# Refining a Helical Minibinder against a FAS1 Domain

The target is a FAS1 domain-containing protein from Rotaria.

Target sequence: MHFIAVLILAALTLLHQASSSTDQLPSVIQLINKDERFTILALALQAIGVTEADDIEGPYTLFAPNDAAFNAVPRDVVEHLSDPKNVAELGELIAYHVIPEKAITAAQIQAMSLPTQLKTLTDASVTVSKDNNRIKVNDATVIASDIIAKNGIIHVIDKVLLPKAKSD

Starting binder sequence: MKELTGKQILALFIAFRAFNHYYENKYGGASLEEVLEAVLEEVETIIEDEEDFEEIKEIIIEIAKKYAQ

Co-folded model of the target and the binder:
Amino acid sequence: MHFIAVLILAALTLLHQASSSTDQLPSVIQLINKDERFTILALALQAIGVTEADDIEGPYTLFAPNDAAFNAVPRDVVEHLSDPKNVAELGELIAYHVIPEKAITAAQIQAMSLPTQLKTLTDASVTVSKDNNRIKVNDATVIASDIIAKNGIIHVIDKVLLPKAKSD
Amino acid sequence: MKELTGKQILALFIAFRAFNHYYENKYGGASLEEVLEAVLEEVETIIEDEEDFEEIKEIIIEIAKKYAQ
């Protein structure tokens, strides 16, 4: 297991809630691996060492970019993230798509005082807002919501969430 | 430089996953050269445009060289 995948998995474990949920639904990682909308995301998860056996108990919320969402990522960014020297940065990018400790439904997001920030698994937050009755996460739009897994919820987004570069 | 197609981006992640598995010794006795060949065969089935394939092949080979040190 790669050091960064270990660190990401360890952070998720430390944030694990005391209560557990069990049912017959597939896990978040199982759903991502099976769904043809997420072939690039599934490969990225596998590259950083996240497997179905290493999925966390949850609950968590994943904003999952579909394959088309990756088409908007600039070429130099894609090449950077797929460089073996930068696997840690790929892991941090994926963690930026995860809201820990909460399986947040679209209805719950709509009930919030929007816009608001949600803390991700990284040091950074995403901004959740509403535009034309659609939920936005930063500049991405939720295009399918409330995919229920045993350990969380997946919302499909149309852009990869890229943390702000240092700006000063 | 031109933007990568969606199939080229998929190819990069196929390669990246395979090379990370090689690095972690997950492929057993397979050499890096054998892993690269298998990756390029898979990518060729995905990318029909010859120019797009040749472009991404060059990038994947450069990635593989980083594992050979």

Every structure and every effect described below was computed, each effect being judged from the interface that a structure prediction model drew; nothing was measured in a laboratory.

## 1. Isoleucine 9 to leucine, with histidine 21 to glutamine

The first candidate carried two substitutions in the binder's helix 1: isoleucine 9 to leucine and histidine 21 to glutamine. According to the prediction, this variant bound the target far worse than the starting design, which therefore remained the best design so far. In that design, Ile9 packed against the target's Ile40, Phe70 and Val78, while His21 only grazed the target's Gln46. The model could not place the variant with confidence, so there were no new contacts to compare. Leucine is as nonpolar as isoleucine, so a loss of greasy character cannot be the explanation, and the two substitutions cannot be separated.

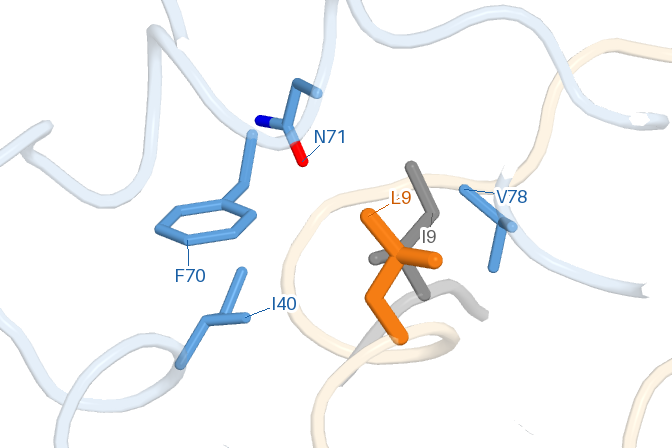
Isoleucine 9 to leucine in close-up, with the old side chain in gray, the new one in orange and the target's Ile40, Phe70, Asn71 and Val78 in blue. In every panel, a dashed line is a polar contact in that particular model; a bond that most other predictions lack is treated as absent in the text.

## 2. Phenylalanine 13 to tyrosine, with histidine 21 to phenylalanine

The second candidate, also built on the starting design, changed phenylalanine 13 to tyrosine and histidine 21 to phenylalanine, both in helix 1. Against the target, this pair was predicted to make for a far worse binder, and it was not kept. Phe13 had been packed among the target's Ile40, Leu43, Ala44 and Leu90, whereas His21 had only a marginal contact with Gln46. No reliable placement emerged for the variant. One possible reason is that tyrosine brought a polar hydroxyl group into a nonpolar pocket, but the change at position 21 may have contributed.

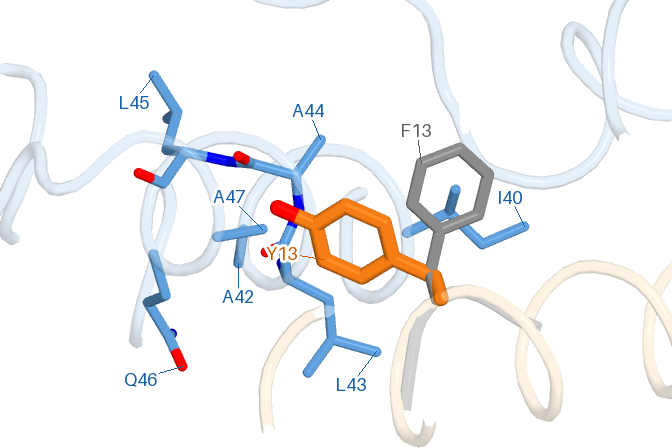
Phenylalanine 13 to tyrosine, with the variant laid onto the earlier design's pose and the target's Ile40, Ala42, Leu43, Ala44, Leu45, Gln46 and Ala47 shown.

## 3. Phenylalanine 16 to glutamine, with tyrosine 67 to phenylalanine

The third candidate combined phenylalanine 16 to glutamine, in helix 1, with tyrosine 67 to phenylalanine, in helix 3. Following these substitutions, the binder was predicted to bind the target more tightly, and it became the best design so far. Phe16 had packed on the target's Ala47, Ser82, Asp83, Pro84, Val87 and Leu90. Gln16 gave up Val87 and Leu90 but kept the other four, and its side chain gained hydrogen bonds to the backbone of Leu81, Ser82 and Asp83. Residue 67 packed on Pro84 both before and after. Elsewhere, Phe13 gained contacts with Phe70 and Ser82, and Phe19 with Pro84, while the binder's Glu3 lost its hydrogen bond to the backbone of Arg75. The new hydrogen bonds at position 16 are a plausible source of the gain, though this candidate alone could not assign it.

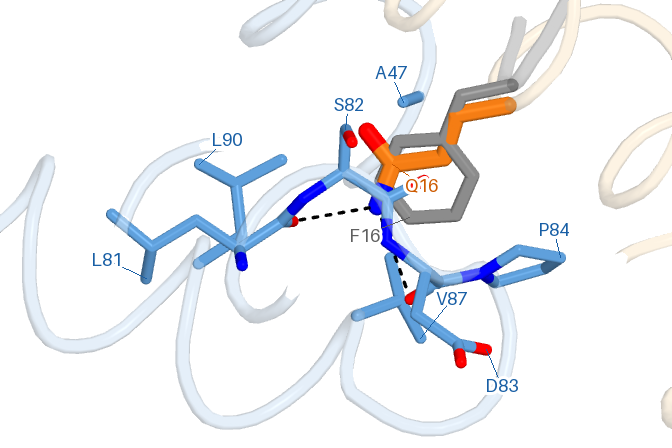
Phenylalanine 16 to glutamine, beside the target's Ala47, Leu81, Ser82, Asp83, Pro84, Val87 and Leu90.

## 4. Leucine 12 to tryptophan, with phenylalanine 19 to histidine

Starting now from the design with Gln16 and Phe67, the next candidate changed leucine 12 to tryptophan and phenylalanine 19 to histidine, both in helix 1. According to the prediction, this variant bound the target far worse than the best design so far, which was left unchanged. Leu12 had lain at the margin of the interface, lightly touching the target's Val78, Glu79 and Ser82, and Phe19 had packed on Pro84. The variant's pose was too uncertain to read. Tryptophan may have been too bulky for its place, or histidine too polar to replace phenylalanine beside proline; the result does not say which mattered.

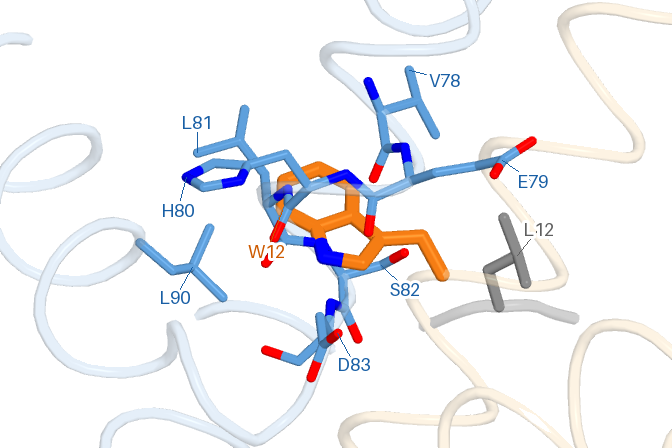
Leucine 12 to tryptophan, with the variant laid onto the earlier design's pose near the target's Val78, Glu79, His80, Leu81, Ser82, Asp83 and Leu90.

## 5. Glutamine 16 to threonine

This candidate made a single substitution in helix 1, glutamine 16 to threonine. Against the target, it was predicted to make for a far worse binder, so Gln16 stayed. Gln16 had packed on the target's Ala47, Ser82, Asp83 and Pro84 while its side chain hydrogen-bonded to the backbone of Leu81, Ser82 and Asp83. With threonine, the model found no placement it could trust. Threonine is also polar, but it is shorter, and it probably could not reach the same partners.

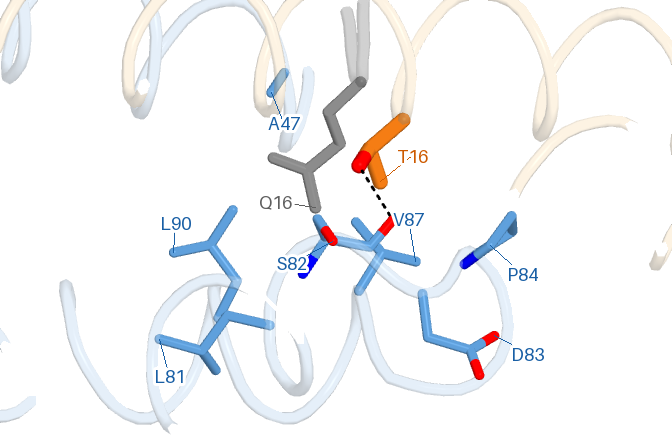
Glutamine 16 to threonine, with the target's Ala47, Leu81, Ser82, Asp83, Pro84, Val87 and Leu90.

## 6. Asparagine 20 to leucine

This candidate changed asparagine 20, one turn further along helix 1 from Gln16, to leucine. Following this substitution, the binder was predicted to bind the target far more tightly, and it became the best design so far. Asn20 had packed on the target's Pro84, and its side chain had hydrogen-bonded to the backbone of Ala47. Leu20 lost that hydrogen bond but packed on Ala47, Pro84 and Val87. These neighbors are all nonpolar, so a nonpolar side chain probably suited them better than an amide did.

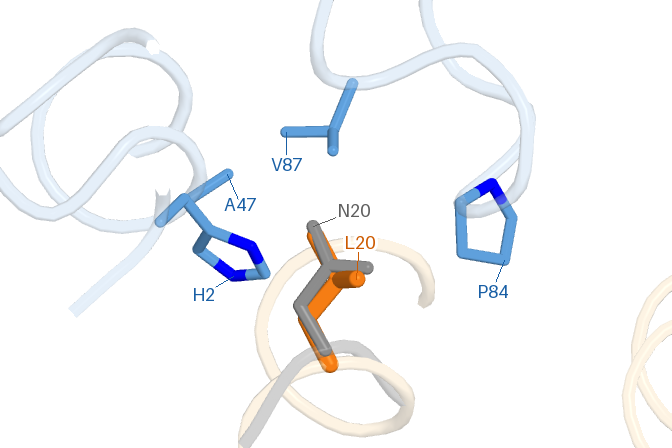
Asparagine 20 to leucine, with the target's His2, Ala47, Pro84 and Val87.

## 7. Leucine 40 to phenylalanine

With Leu20 now in place, the next candidate changed leucine 40 to phenylalanine in helix 2. According to the prediction, this variant bound the target worse than the best design so far, and it was dropped. Neither the old side chain nor the new one made a steady contact with the target, so the interface does not explain the loss. The larger ring may have disturbed the binder's own packing, but nothing in the contacts tests that idea.

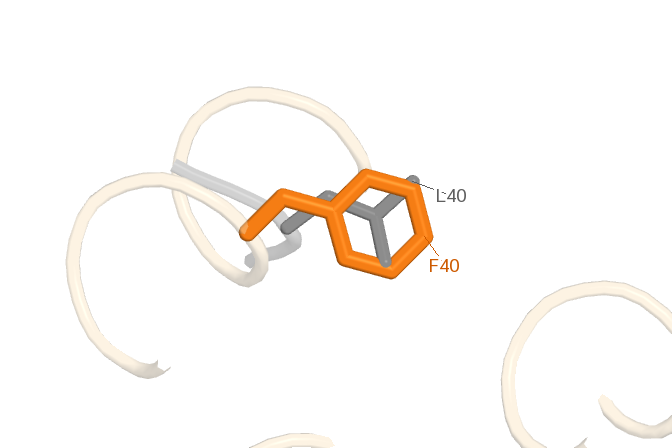
Leucine 40 to phenylalanine, with no target residue close enough to be drawn.

## 8. Leucine 4 to tyrosine, with glycine 6 to asparagine

This candidate paired leucine 4 to tyrosine, in the loop before helix 1, with glycine 6 to asparagine, in helix 1. Against the target, the pair was predicted to make for a far worse binder, and the best design so far stood. Leu4 had packed on the target's Arg75. Tyr4 packed on Arg75, Val78 and Glu79 and formed hydrogen bonds with Arg75 and Glu79. Gly6 had scarcely met Ile40 and Asn71, whereas Asn6 hydrogen-bonded to Asn71. Leu10 also gained a contact with Leu43, and Gln16 lost its packing on Asp83. On balance the contacts increased, so they do not account for the large predicted loss.

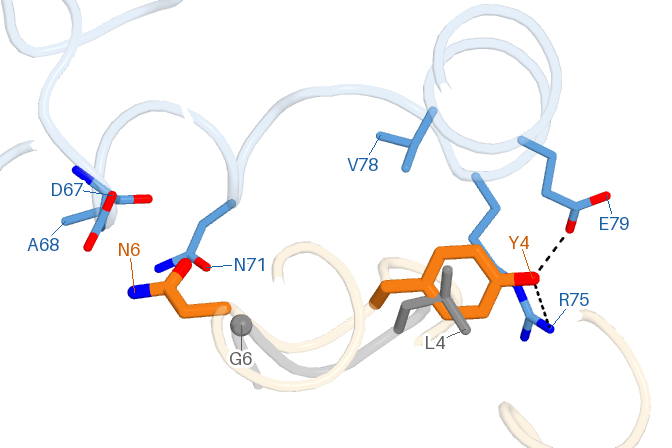
Leucine 4 to tyrosine and glycine 6 to asparagine, with the target's Asp67, Ala68, Asn71, Arg75, Val78 and Glu79.

## 9. Leucine 10 to alanine

This candidate shortened one side chain in helix 1, changing leucine 10 to alanine. Following this substitution, the binder was predicted to bind the target far less tightly, so Leu10 was retained. Leu10 had packed on the target's Thr39 and Ile40; Ala10 made only slight contact with Ile40 and Leu43. Nearby, Ile9 lost its contact with Phe70, and Leu20 lost its contact with Ala47. The smaller side chain probably left too little nonpolar surface to fill the space.

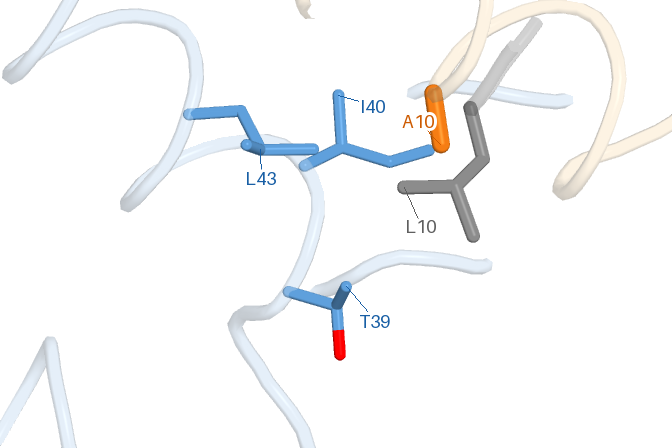
Leucine 10 to alanine, with the target's Thr39, Ile40 and Leu43.

## 10. Leucine 4 to tyrosine

Here leucine 4 to tyrosine, in the loop before helix 1, was made alone. According to the prediction, this variant bound the target far worse than the best design so far, which kept its leucine. Leu4 packed on the target's Arg75, while Tyr4 again packed on Arg75, Val78 and Glu79 and hydrogen-bonded to Arg75 and Glu79. The tyrosine was therefore harmful in the model even without asparagine at position 6. Its additional contacts do not explain why, and they show that more contacts need not mean a better predicted binder.

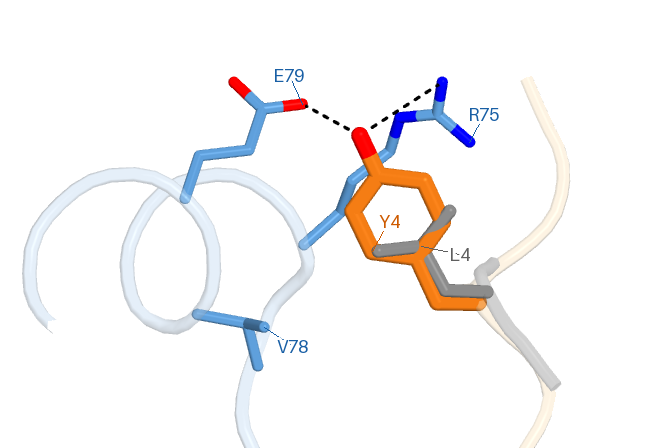
Leucine 4 to tyrosine, with the target's Arg75, Val78 and Glu79.

## 11. Leucine 4 to tyrosine, with tyrosine 23 to glutamate

This candidate joined leucine 4 to tyrosine with tyrosine 23 to glutamate, which lies in helix 1. Against the target, the combination was predicted to make for a worse binder, and it was not adopted. Tyr4 exchanged Leu4's packing on the target's Arg75 for the same wider set of contacts as before, with Arg75, Val78 and Glu79. Residue 23 had no steady contact with the target in either form, and Gln16 lost its packing on Asp83. The predicted loss was smaller than with Tyr4 alone, so Glu23 may have offset part of it, but the contacts offer no reason.

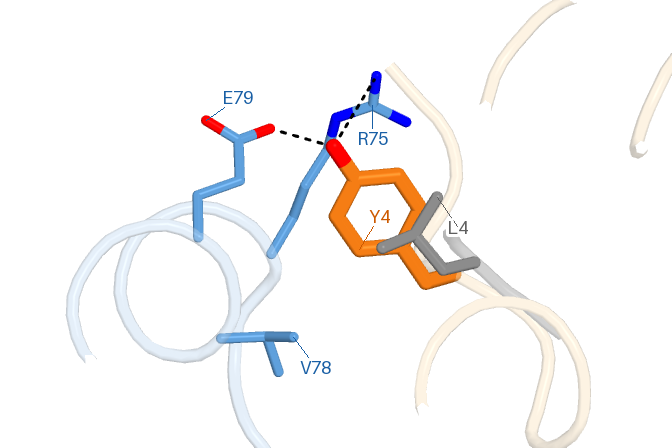
Leucine 4 to tyrosine in the variant that also carried glutamate 23, with the target's Arg75, Val78 and Glu79.

## 12. Leucine 10 to phenylalanine, with isoleucine 14 to leucine

This candidate changed leucine 10 to phenylalanine and isoleucine 14 to leucine, both in helix 1. Following these substitutions, the binder was predicted to bind the target far less tightly, and the best design so far was unchanged. Leu10 had packed on the target's Thr39 and Ile40, and Ile14 had brushed against Leu43. The variant had no dependable pose. Phenylalanine may have been too large for the space leucine occupied, though the second substitution leaves this unsettled.

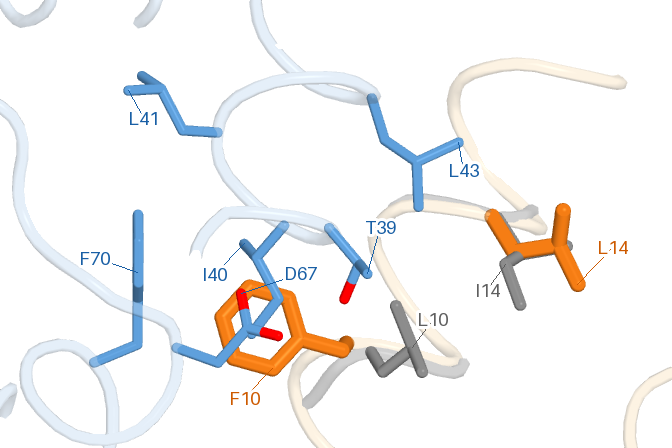
Leucine 10 to phenylalanine and isoleucine 14 to leucine, with the variant laid onto the earlier design's pose near the target's Thr39, Ile40, Leu41, Leu43, Asp67 and Phe70.

## 13. Phenylalanine 67 to tyrosine

This candidate restored the starting residue at one position in helix 3, changing phenylalanine 67 to tyrosine. According to the prediction, this variant bound the target about as well as the best design so far, which was kept as it was. Both side chains packed on the target's Pro84. Gln16 lost its packing on Asp83, and the backbone of Lys66 lost its hydrogen bond to Lys85, with little apparent effect. Both residues are aromatic, which may be what matters beside this proline; the hydroxyl group seemed to make little difference.

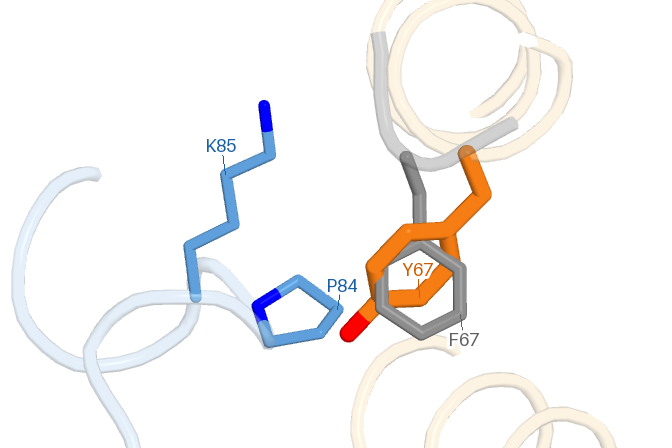
Phenylalanine 67 to tyrosine, with the old binder laid onto the new pose beside the target's Pro84 and Lys85.

## 14. Glutamine 16 to phenylalanine

This candidate restored another starting residue, changing glutamine 16 to phenylalanine in helix 1, now with Leu20 nearby. Against the target, it was predicted to make for a far worse binder, and Gln16 was retained. Gln16 packed on the target's Ala47, Ser82, Asp83 and Pro84 and hydrogen-bonded through its side chain to the backbone of Leu81, Ser82 and Asp83. The variant could not be placed with confidence. Phenylalanine's side chain cannot form such hydrogen bonds, which probably explains part of the loss.

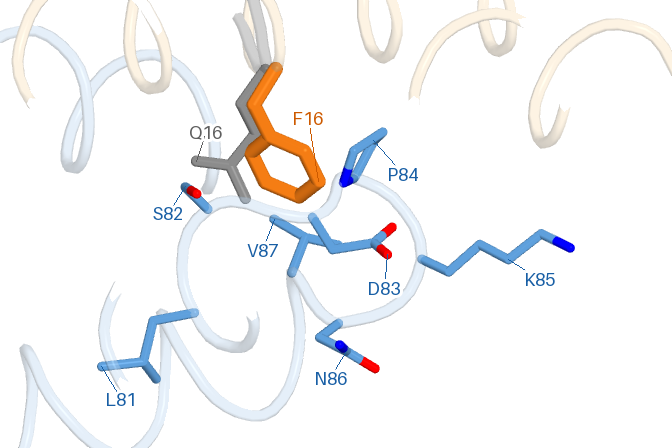
Glutamine 16 to phenylalanine, with the variant laid onto the earlier design's pose near the target's Leu81, Ser82, Asp83, Pro84, Lys85, Asn86 and Val87.

## 15. Glutamine 16 to arginine

This candidate changed glutamine 16 to arginine, placing a long, positively charged side chain in helix 1. Following this substitution, the binder was predicted to bind the target far less tightly, and the best design so far again kept its glutamine. The contacts at stake were the same: packing on the target's Ala47, Ser82, Asp83 and Pro84, and side-chain hydrogen bonds to the backbone of residues 81 to 83. No trustworthy pose replaced them. Arginine can hydrogen-bond and is opposite in charge to Asp83, so its greater size may have been the difficulty.

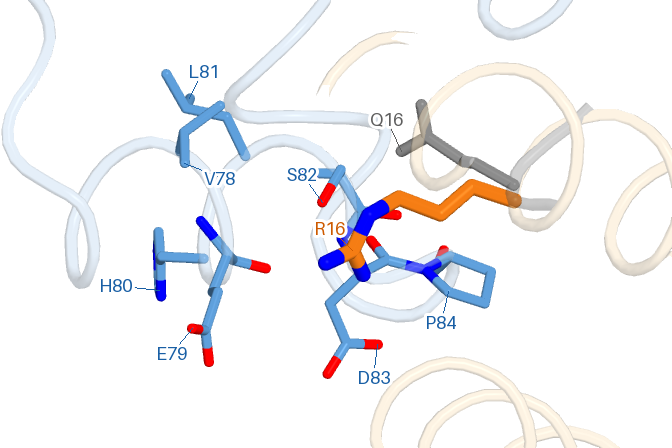
Glutamine 16 to arginine, with the variant laid onto the earlier design's pose near the target's Val78, Glu79, His80, Leu81, Ser82, Asp83 and Pro84.

## 16. Phenylalanine 13 to leucine, with arginine 17 to tryptophan

This candidate changed phenylalanine 13 to leucine and arginine 17 to tryptophan, both in helix 1. According to the prediction, this variant bound the target far worse than the best design so far, and neither change was kept. Phe13 had packed on the target's Ile40, Leu43, Ala44, Phe70, Ser82 and Leu90. Arg17 had packed on Leu43 and Gln46 and hydrogen-bonded to Gln46. The variant's placement was uncertain. Leucine may have filled the pocket less well than the aromatic ring, and tryptophan lacked arginine's charge, but the two effects cannot be separated.

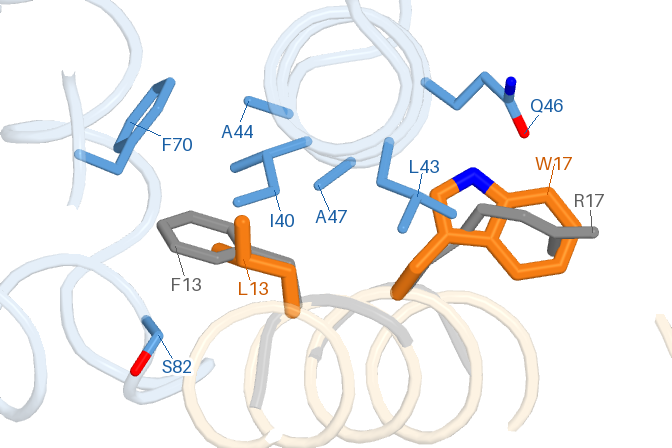
Phenylalanine 13 to leucine and arginine 17 to tryptophan, with the variant laid onto the earlier design's pose near the target's Ile40, Leu43, Ala44, Gln46, Ala47, Phe70 and Ser82.

## 17. Leucine 10 to phenylalanine

The last candidate made leucine 10 to phenylalanine, in helix 1, on its own. Against the target, it was predicted to make for a far worse binder, and it was not carried forward. Leu10 had packed on the target's Thr39 and Ile40. Phe10 packed instead on Ile40, Phe70 and Val78, the whole binder shifted, and Met1 lost its contact with Arg75. The larger ring probably did not fit where leucine had been, so the binder settled differently.

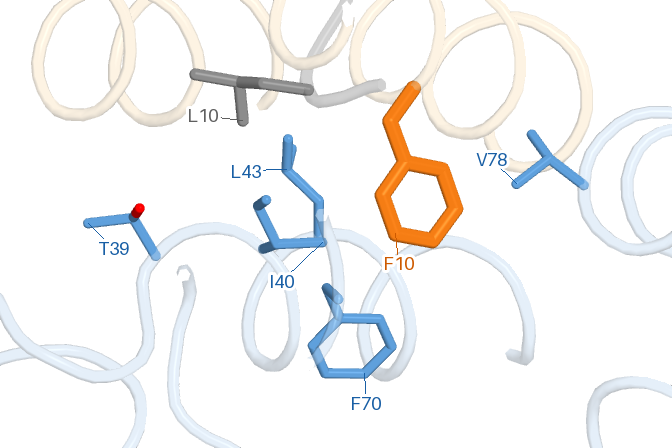
Leucine 10 to phenylalanine, with the target's Thr39, Ile40, Leu43, Phe70 and Val78.

## The final design

The overall best was the candidate that introduced Leu20. It differs from the starting design by phenylalanine 16 to glutamine, asparagine 20 to leucine and tyrosine 67 to phenylalanine, and is predicted to bind far better than that design did.

Final binder sequence: MKELTGKQILALFIAQRAFLHYYENKYGGASLEEVLEAVLEEVETIIEDEEDFEEIKEIIIEIAKKFAQ

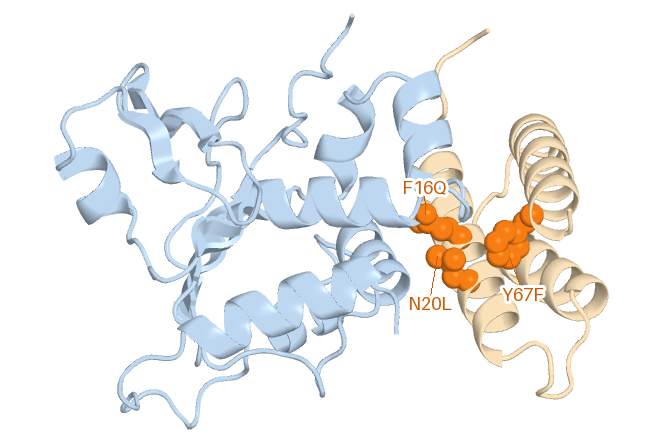
The whole final complex, with the target in pale blue, the binder in pale orange and the side chains that differ from the start as orange spheres.

## What this target wants from a binder

The predictions favor a binder whose helix 1 carries most of the interface. At position 10 they favor leucine: alanine was too small and phenylalanine, tested alone, displaced the binder. At position 20 they favor a nonpolar side chain facing the target's Ala47, Pro84 and Val87. Position 16 is the exacting polar site. There, glutamine beside the backbone of the target's residues 81 to 83 was predicted to be far better than threonine, phenylalanine or arginine.

Other lessons are less certain. Ile9 and Phe13 sit against nonpolar parts of the target, and every variant that changed them fared far worse, but always with a second substitution present. The same caution applies to Leu12, Phe19 and Arg17. Keeping these residues is the safer reading, not a proven rule. At position 67, an aromatic side chain beside the target's Pro84 is enough for the model, with tyrosine and phenylalanine nearly equivalent. The salt bridge between the binder's Glu55 and the target's Arg75 was present from start to finish but was never tested.

The predictions advise against tyrosine at position 4, even though it gained contacts with the target's Arg75, Val78 and Glu79. They also advise against assuming that residues away from the interface are free to change, since phenylalanine at position 40 was unfavorable without touching the target. Above all, they favor matching each side chain to its surroundings in size and polarity over simply adding contacts.